# Fitting an antibody to a charged helical surface of dihydroneopterin aldolase

The site on 7,8-dihydroneopterin aldolase from Enterobacteriaceae posed a problem of mixed chemistry. Its helices and neighbouring loops set hydrophobic side chains among acids, amides and bases, so an antibody Fv had to cover nonpolar patches without stranding polar groups. All structures and binding effects described here were computed, not observed experimentally.

Target sequence: MDIIFIKELTIMTYVGVYNWEKNRLQKLVLDLEISWNNQLAAISDNVVNCLNYEIITEVVISLVTGKHFSLIETVAENISDQLISQFKIPWILIKVSKPSAIPQASNVGVIIERGKR

Starting Fv: VH: DVQLQESGPSLVKPSQTLSLTCSVTGDSITSFWWSWIRKFPGNRLEYMGYVTLFVGNQYNPSLKSRISITRDTSKNQYYLDLNSVTTEDTATYYCANNLPKYWGQGTLVTVSA VL: DIVLTQSPATLSVTPGNSVSLSCRASQSVDYMLHWYQQKSHESPRLLIKYADVRASGIPSRFSGSGSGTDFTLSINSVETEDFGMYFCQQGYNDPYTFGGGTKLEIK

The two are predicted to dock like this:
């Protein structure tokens, strides 16, 4: 199966549990890898049957900015659940990073994986 | 955190429309997956349909001509309308979110003359 | 529609013992198989999503396995609060469908 990827999708949003986080936009950086069978789209030449990274990006941005999450783990879970359910994805890998969370680290985040590649 | 609560009639006459409301707190209904599921006497569960932000509505084909799922974002509510009910529509109706992960308490609807 | 067949229909167990519940699909549902528990007068509760991912807040004695058509829910050291109905549900093809359930009861 082919892999569609989105690297370093950067979204400014509200996230976290602390009071100072309620009033301050923070950067979340998302990396996605999604397996998909492109053969059906290629045979029919029908864009409706093709998994479209533009649509995926729109869904992800809407989810991340649609509410204030306390935990980036919850962000990753919600994205994977929505994308798998909406597009019946065979395999997905999602990394959600919060670069400004720990001053001593360049980046911290979570990675989740669902399905079989 | 996310809570769903069904409301509506407990008794409906055959041939009428069954209308239920799901009130959601702790999340916005503008995101994710919002569905209706029913449990018949005898513990059989049926997934009736759902609405999502981007794709619109998906209905169980066995109900497609009778079912409508709508939402009101200003009230943070979504609705089930099931037309032309029969006694075979007697069930406990649940609203649910996501997989589903979150379920309402369920409301028993009896269809009888 | 994809038919999910759960077996056994009823499973009697002494608390402290372990059990396995089976769910078989009429065609492949890949990994998109979920498990729910429903106790009397309660709403269903998600236990396992995507065949083997434990839902938040679910005790580690619950685990899931399988893919394709054959799936198993395992409960190690059954506790008295575990008695009730267990359902599998596929999220692979519309319409989504549920299994007929397994009743877990005290022996």
């Amino acid at each position: 199966m082919d892999i569609i990827f989105i690297k370093e999708l950067t979204i400014m949003t509200y996230v976290g549990v602390y009071n100072w986080e309620k009033n301050r936009l923070q950067k979340l950086v998302l990396d996605l890898e999604i397996s998909w069978n492109n053969q059906l789209a290629a045979i029919s030449d029908n864009v409706v049957n093709c998994l479209n990274y533009e649509i995926i990006t729109e869904v992800v941005i809407s989810l991340v900015t649609g509410k204030h999450f306390s935990l980036i783990e919850t962000v990753a879970e919600n994205i994977s659940d929505q994308l798998i359910s909406q597009f019946k994805i065979p395999w997905i890998l999602i990394k959600v990073s919060k670069p400004s969370a720990i001053p001593q680290a360049s980046n911290v985040g979570v990675i989740i994986e669902r399905g079989k590649r | 955190d996310v809570q769903l609560q069904e409301s509506g009639p407990s008794l409906v006459k055959p041939s009428q429309t069954l209308s239920l409301t799901c009130s959601v707190t702790g999340d916005s209904i503008t995101s994710f997956w919002w569905s209706w599921i029913r449990k018949f006497p005898g513990n059989r569960l049926e997934y009736m349909g759902y609405v999502t932000l981007f794709v619109g509505n998906q209905y169980n084909p066995s109900l497609k001509s009778r079912i409508s799922i709508t939402r009101d974002t200003s009230k943070n509510q979504y609705y089930l309308d099931l037309n032309s009910v029969t006694t075979e529509d007697t069930a406990t109706y649940y609203c649910a979110n996501n997989l589903p992960k979150y379920w309402g308490q369920g409301t028993l609807v009896t269809v009888s003359a | 529609d994809i038919v999910l067949t759960q077996s056994p229909a009823t499973l009697s167990v002494t608390p402290g013992n372990s059990v396995s519940l089976s769910c078989r699909a009429s065609q492949s549902v890949d990994y998109m198989l979920h498990w729910y528990q429903q106790k009397s007068h309660e709403s269903p509760r998600l236990l396992i999503k995507y065949a083997d991912v434990r839902a938040s807040g679910i005790p580690s004695r619950f685990s899931g396995s399988g893919s394709g058509t054959d799936f198993t829910l395992s409960i190690n050291s059954v506790e008295t609060e575990d008695f009730g109905m267990y359902f599998c549900q596929q999220g692979y093809n519309d319409p989504y469908t549920f299994g007929g359930g397994t009743k877990l009861e005290i022996k």

Numbering is sequential along each chain. Initially, heavy-chain Phe32, Trp33 and Phe54 lay against the target's helices, while light-chain Tyr31 and Tyr50 gathered around target Ile84 and Arg114. Each design was made from, and compared with, the best so far, called the reference. Edits were carried forward only when their design became the reference.

## Design 1

Light-chain p.Tyr31Leu and p.Tyr92His together reduced predicted binding. In CDR-L1, Tyr31 had packed against target Ile84, Pro90, Arg114 and Gly115 and hydrogen-bonded to the Ile89 backbone. Leucine, lacking ring and hydroxyl, reached only target Gly115 and Lys116. Position 92 had made little contact, so losing Tyr31 was the likelier cause.

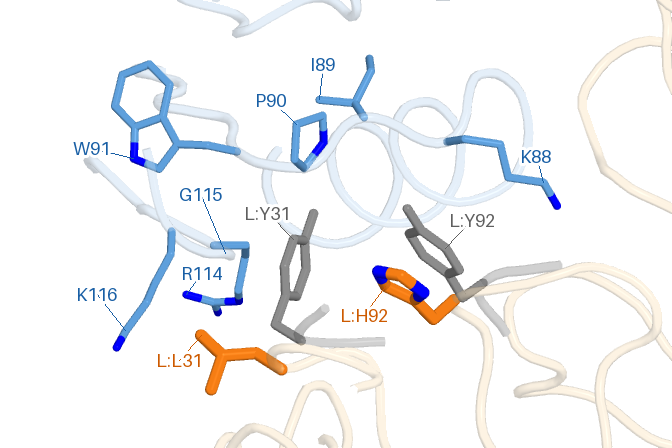
Light-chain p.Tyr31Leu and p.Tyr92His near target Lys88, Pro90 and Arg114, with old side chains gray, new ones orange and target residues blue. Each close-up shows one of several predicted models, with close polar atoms joined by dashes; the text follows the consensus of the predictions, so the two can differ.

## Design 2

With heavy-chain p.Asn98Asp and light-chain p.Gly91Ser, the Fv was less likely to bind, by the model. Ser91 gained a backbone hydrogen bond with target Lys88, but Asp98 placed a negative charge in CDR-H3 beside target Asp81. Repulsion plausibly outweighed the gain.

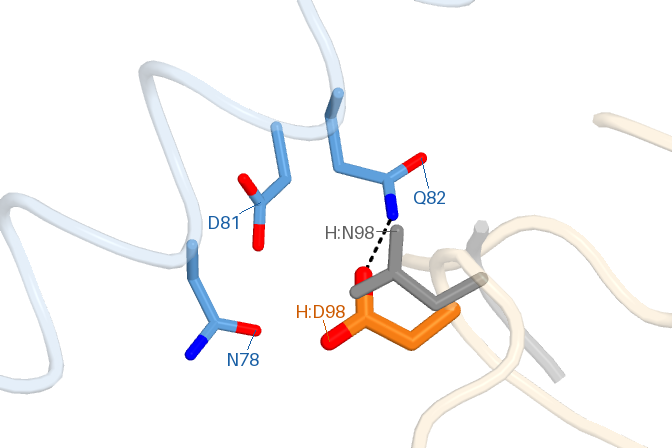
Heavy-chain p.Asn98Asp beside target Asn78, Asp81 and Gln82.

## Design 3

Light-chain p.Ala51Glu and p.Gly91Arg improved predicted binding, and this design became the reference. In CDR-L3, Gly91 had only grazed target Lys88, whereas arginine formed a backbone hydrogen bond with it and another hydrogen bond to target Ser85. Heavy-chain Trp33 also bonded to target Gln82. Position 51 made no steady contact before or after, which pointed to Arg91 without proving its role.

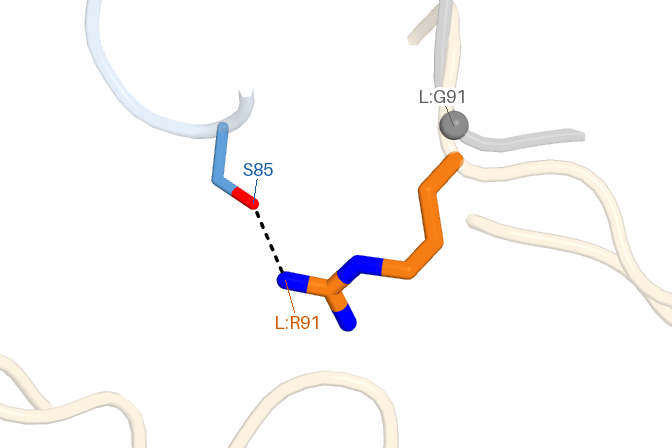
Light-chain p.Gly91Arg beside target Ser85.

## Design 4

Light-chain p.Arg91Asn was predicted to bind more weakly. The shorter amide lost both hydrogen bonds, to target Ser85 and Lys88, and heavy-chain Phe32, Trp33 and Leu99 each lost some packing. In this setting, arginine apparently helped seat both chains.

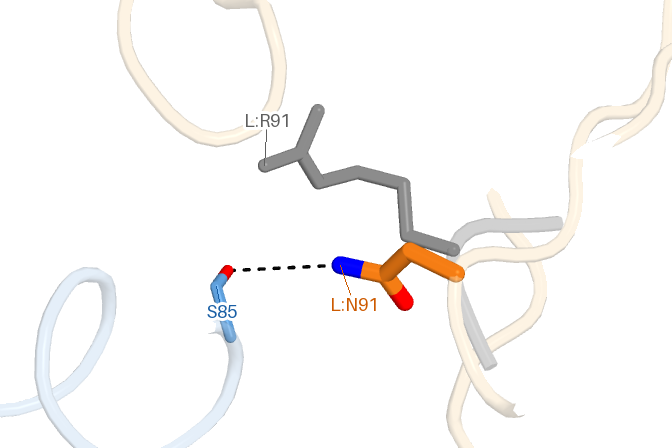
Light-chain p.Arg91Asn near target Ser85.

## Design 5

Heavy-chain p.Phe32Thr with light-chain p.Met32Trp sharply reduced predicted binding. Phe32 had covered target Leu63, Lys67 and Asn78, and Met32 had rested against target Ile84 and Lys88. No reliable pose emerged, so lost aromatic surface and crowding by tryptophan both remained possible causes.

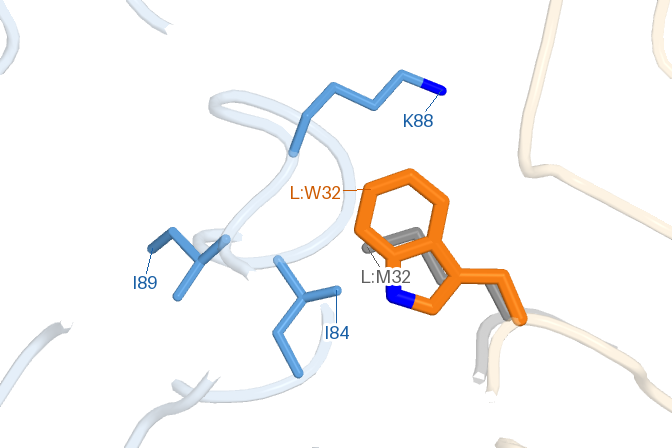
Light-chain p.Met32Trp near target Ile84, Lys88 and Ile89.

## Design 6

Heavy-chain p.Val55Tyr and p.Leu99Gln made the Fv far less likely to bind, by the model. Val55 had packed against target Gln86, and Leu99 against target Asp81. One became bulkier and the other polar, but the complex was too uncertain to show which mattered.

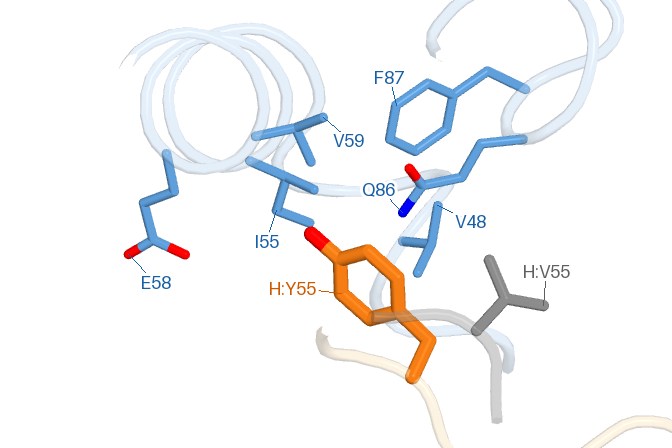
Heavy-chain p.Val55Tyr near target Val59, Gln86 and Phe87.

## Design 7

For heavy-chain p.Ser28Ala with p.Leu99Gln, predicted binding was greatly reduced. Again the Fv could not be placed reliably. Ser28 had merely brushed target Gly66, so suspicion fell on Gln99, shared with Design 6 but never tested alone.

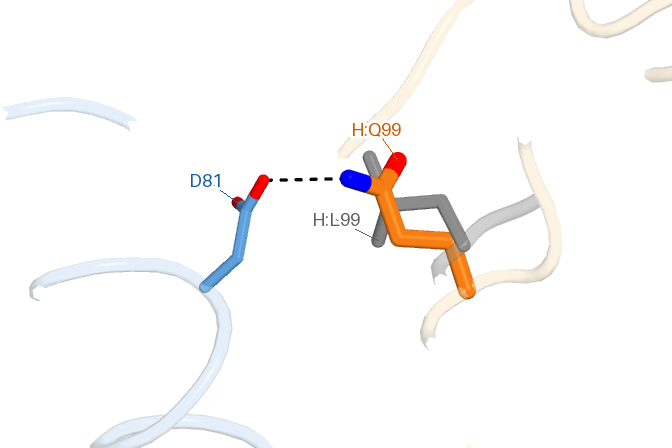
Heavy-chain p.Leu99Gln beside target Asp81.

## Design 8

Heavy-chain p.Phe54Thr reduced predicted binding. The CDR-H2 ring had packed against target Val59 and Ser62, and threonine exchanged those contacts for a hydrogen bond to target Gln86. An exposed hydrogen bond competes with water and probably could not repay the lost nonpolar burial.

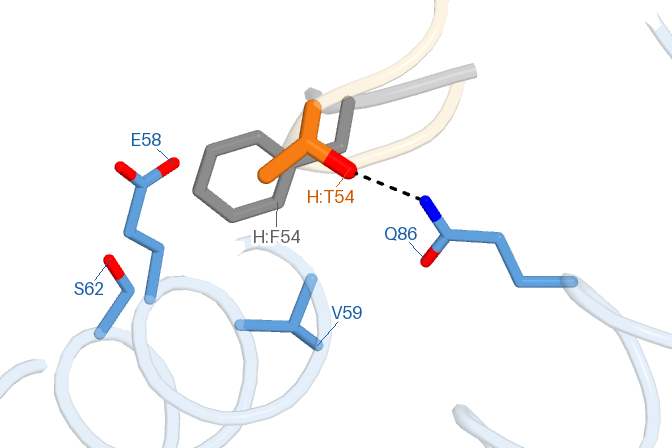
Heavy-chain p.Phe54Thr among target Glu58, Val59, Ser62 and Gln86.

## Design 9

The Fv bearing light-chain p.Tyr50Asn and p.Val53Trp was predicted to bind much more weakly. In CDR-L2, Tyr50 had hydrogen-bonded to target Asp81 and packed against Asp81, Ile84 and Arg114, while Val53 also met target Arg114. Removing one ring or adding the other could have spoiled this fit, but there was no dependable pose to decide between them.

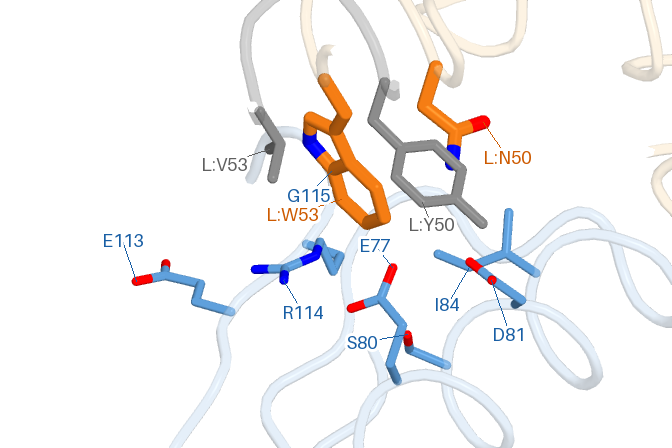
Light-chain p.Tyr50Asn and p.Val53Trp near target Asp81, Ile84 and Arg114.

## Design 10

Heavy-chain p.Trp33Leu left the Fv less likely to bind, by the model. The CDR-H1 indole had spanned target Gln82, Ser85 and Gln86. Leucine had a backbone hydrogen bond with Gln82 but packed only against Ser85, suggesting that this polar stretch of helix favoured a broad, flat partner.

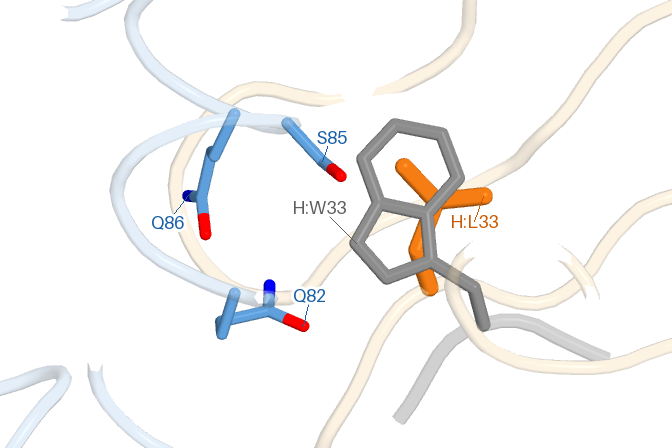
Heavy-chain p.Trp33Leu against target Gln82, Ser85 and Gln86.

## Design 11

Heavy-chain p.Thr52Asn was predicted to bind more tightly and became the reference. Threonine had scarcely reached target Gln82, whereas the longer amide hydrogen-bonded to it, and heavy-chain Phe54 gained packing against target Leu63. These gains apparently outweighed the loss of two light-chain contacts, the Lys49 salt bridge to target Asp81 and the Tyr96 hydrogen bond to target Lys88.

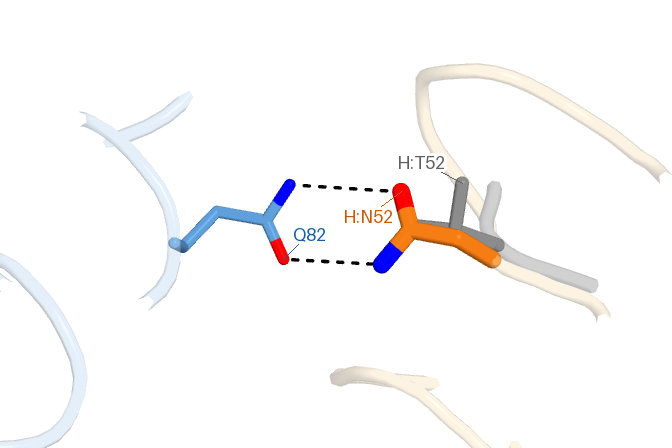
Heavy-chain p.Thr52Asn beside target Gln82.

## Design 12

Light-chain p.Tyr31Trp greatly reduced predicted binding. Tryptophan still covered target Ile84, Pro90 and Gly115, but its hydrogen bond went to the backbone of Pro90 instead of Ile89. Both it and light-chain Tyr50 lost packing against target Arg114. Tyrosine's shape and hydroxyl position seemed to matter beyond aromaticity.

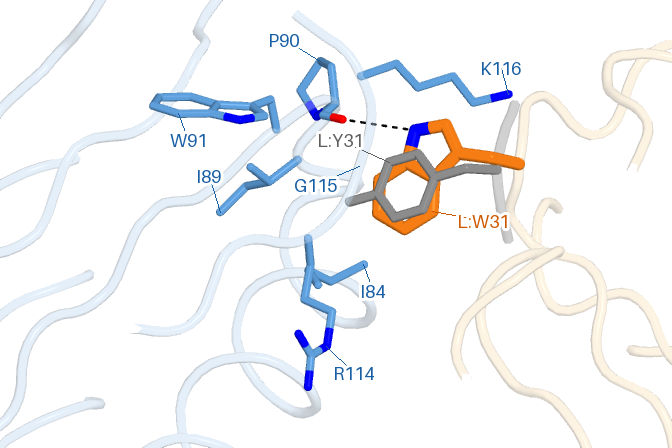
Light-chain p.Tyr31Trp among target Ile84, Ile89, Pro90 and Arg114.

## Design 13

With heavy-chain p.Trp33Leu and p.Asn52Leu, predicted binding was reduced. Both original side chains had hydrogen-bonded to target Gln82, which leucine side chains cannot do. Leu52 packed against target Gln86 instead, and Leu33 only skimmed target Ser85. Losing these polar partners was a plausible cause.

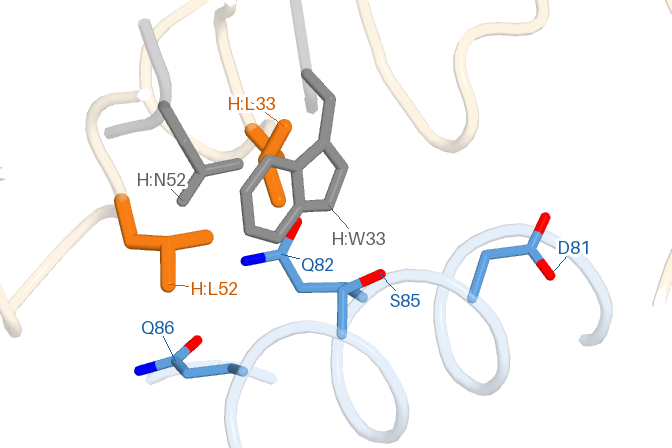
Heavy-chain p.Trp33Leu and p.Asn52Leu near target Gln82, Ser85 and Gln86.

## Design 14

Heavy-chain p.Ser31Met with light-chain p.Tyr31Val was far less likely to bind, by the model. No trustworthy pose was found. Ser31 had hardly contacted target Leu63, whereas valine could replace neither Tyr31's broad packing nor its bond to the target Ile89 backbone. That fitted Designs 1 and 12, although methionine might have contributed.

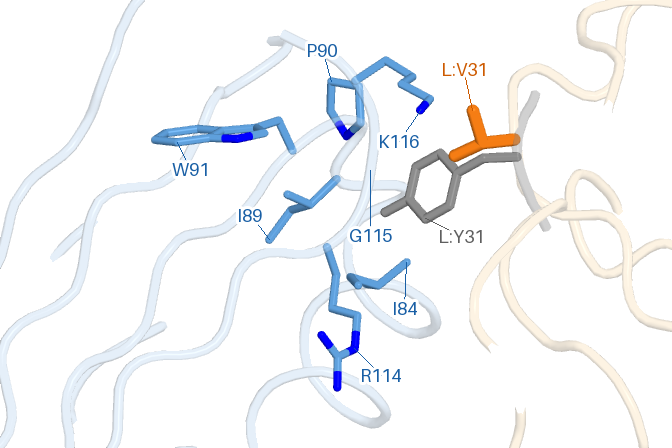
Light-chain p.Tyr31Val near target Ile84, Ile89, Pro90 and Arg114.

## Design 15

Heavy-chain p.Trp33Leu and p.Leu99Val caused a large fall in predicted binding. Val99 packed against target Asp81, which leucine had only grazed in this reference. However, Leu33 kept only its contact with target Ser85, and heavy-chain Asn52 switched its hydrogen bond from target Gln82 to Gln86. The contacts did not fully explain the size of the fall.

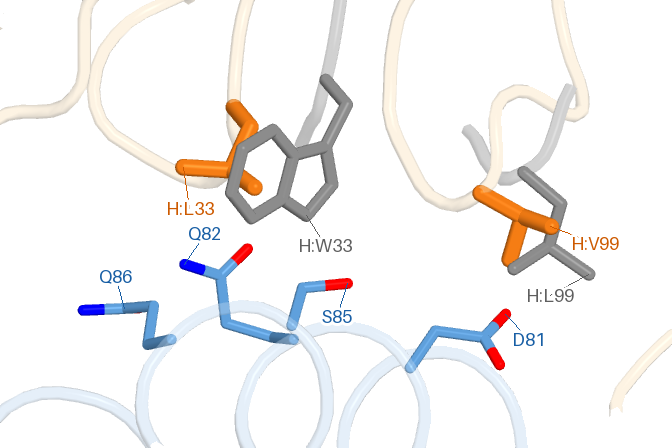
Heavy-chain p.Trp33Leu and p.Leu99Val along target Asp81, Gln82, Ser85 and Gln86.

## Design 16

Heavy-chain p.Asp27Gly with light-chain p.Tyr50Arg was predicted to bind far more weakly. Glycine removed the acid that had paired with target Lys67. Arginine might have suited target Asp81, but it replaced a ring with a positive charge near target Arg114. With the pose unresolved, neither explanation could be checked.

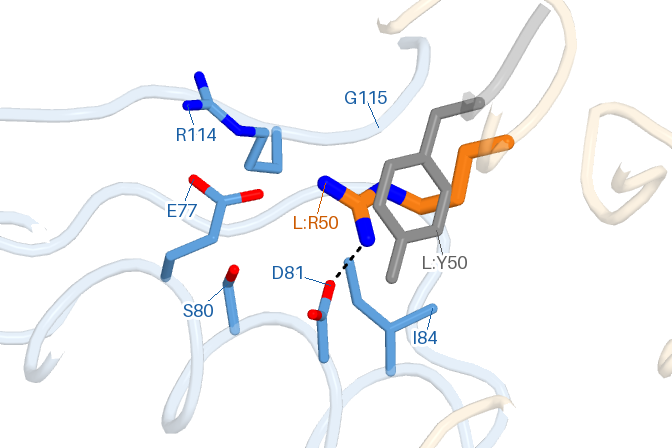
Light-chain p.Tyr50Arg near target Glu77, Asp81 and Arg114.

## Design 17

Light-chain p.Tyr50Trp and p.Arg91Asn improved predicted binding, giving a new reference. Trp50 kept the hydrogen bond to target Asp81 and packing against Asp81 and Ile84, though not Arg114. Asn91 traded the bond to target Ser85 for a backbone bond with target Lys88, and heavy-chain Phe32 and Trp33 shifted their packing. Because Asn91 alone had reduced predicted binding in Design 4, Trp50 was the likelier contributor, but the reference had since changed and the edits might have cooperated.

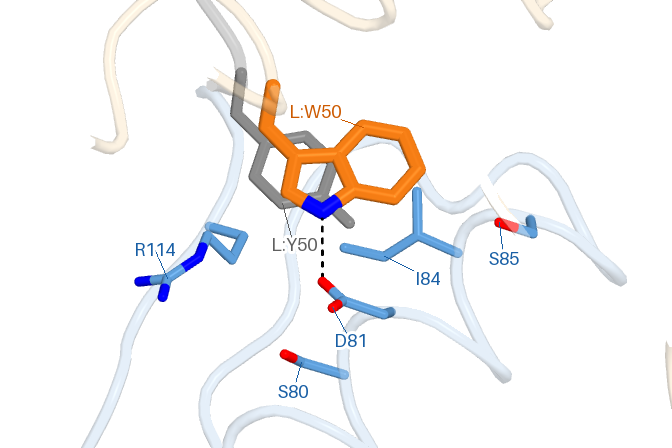
Light-chain p.Tyr50Trp against target Asp81 and Ile84.

## Design 18

Light-chain p.Asn91Tyr reduced predicted binding. Tyrosine kept the backbone bond with target Lys88 and added packing against target Ser85, but heavy-chain Asn98 lost its hydrogen bond to the target Asp81 backbone. The rigid ring may have disturbed the neighbouring loop.

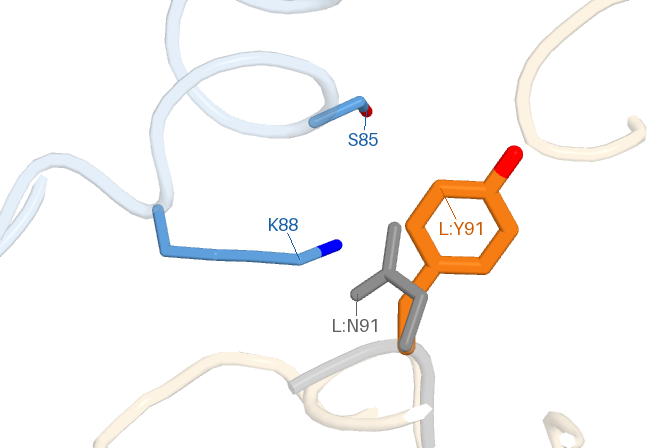
Light-chain p.Asn91Tyr near target Ser85 and Lys88.

## What the target favoured

Design 17 was the best overall, with a confidently modelled interface and much better predicted binding than the start. It carried heavy-chain p.Thr52Asn and light-chain p.Tyr50Trp, p.Ala51Glu and p.Gly91Asn.

Final Fv: VH: DVQLQESGPSLVKPSQTLSLTCSVTGDSITSFWWSWIRKFPGNRLEYMGYVNLFVGNQYNPSLKSRISITRDTSKNQYYLDLNSVTTEDTATYYCANNLPKYWGQGTLVTVSA VL: DIVLTQSPATLSVTPGNSVSLSCRASQSVDYMLHWYQQKSHESPRLLIKWEDVRASGIPSRFSGSGSGTDFTLSINSVETEDFGMYFCQQNYNDPYTFGGGTKLEIK

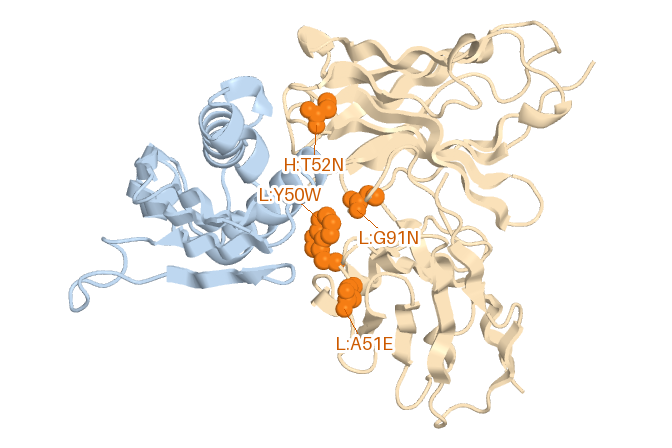
The final complex, with the target pale blue, the binder pale orange and side chains that differ from the start as orange spheres.

On the heavy chain, the predictions favoured aromatic cover of the helices: Phe32 and Phe54 around target Val59, and Trp33 over target Ser85 and Gln86. Neutral Asn98 supplied hydrogen bonds to target Ser85 and the Asp81 backbone. Asparagine was also preferred at 52, although its bond to target Gln82 was not among the final contacts.

On the light chain, they favoured Tyr31 against target Pro90 and the Ile89 backbone, and a hydrogen-bonding ring at 50 over target Asp81 and Ile84. Met32 and Val53 added nonpolar packing, while Asn91 and Tyr96 bonded to target Lys88, with the best residue at 91 depending on context. Complementary charges completed the final interface, Lys49 pairing with target Glu77 and Asp81, and Glu51 with target Lys116.

The predictions argued against shrinking heavy-chain Trp33 or Phe54, replacing light-chain Tyr31 even with a larger ring, or putting tyrosine at light-chain 91. More tentatively, from paired edits, they disfavoured an acid at heavy-chain 98, glutamine at heavy-chain 99 and loss of the ring at light-chain 50.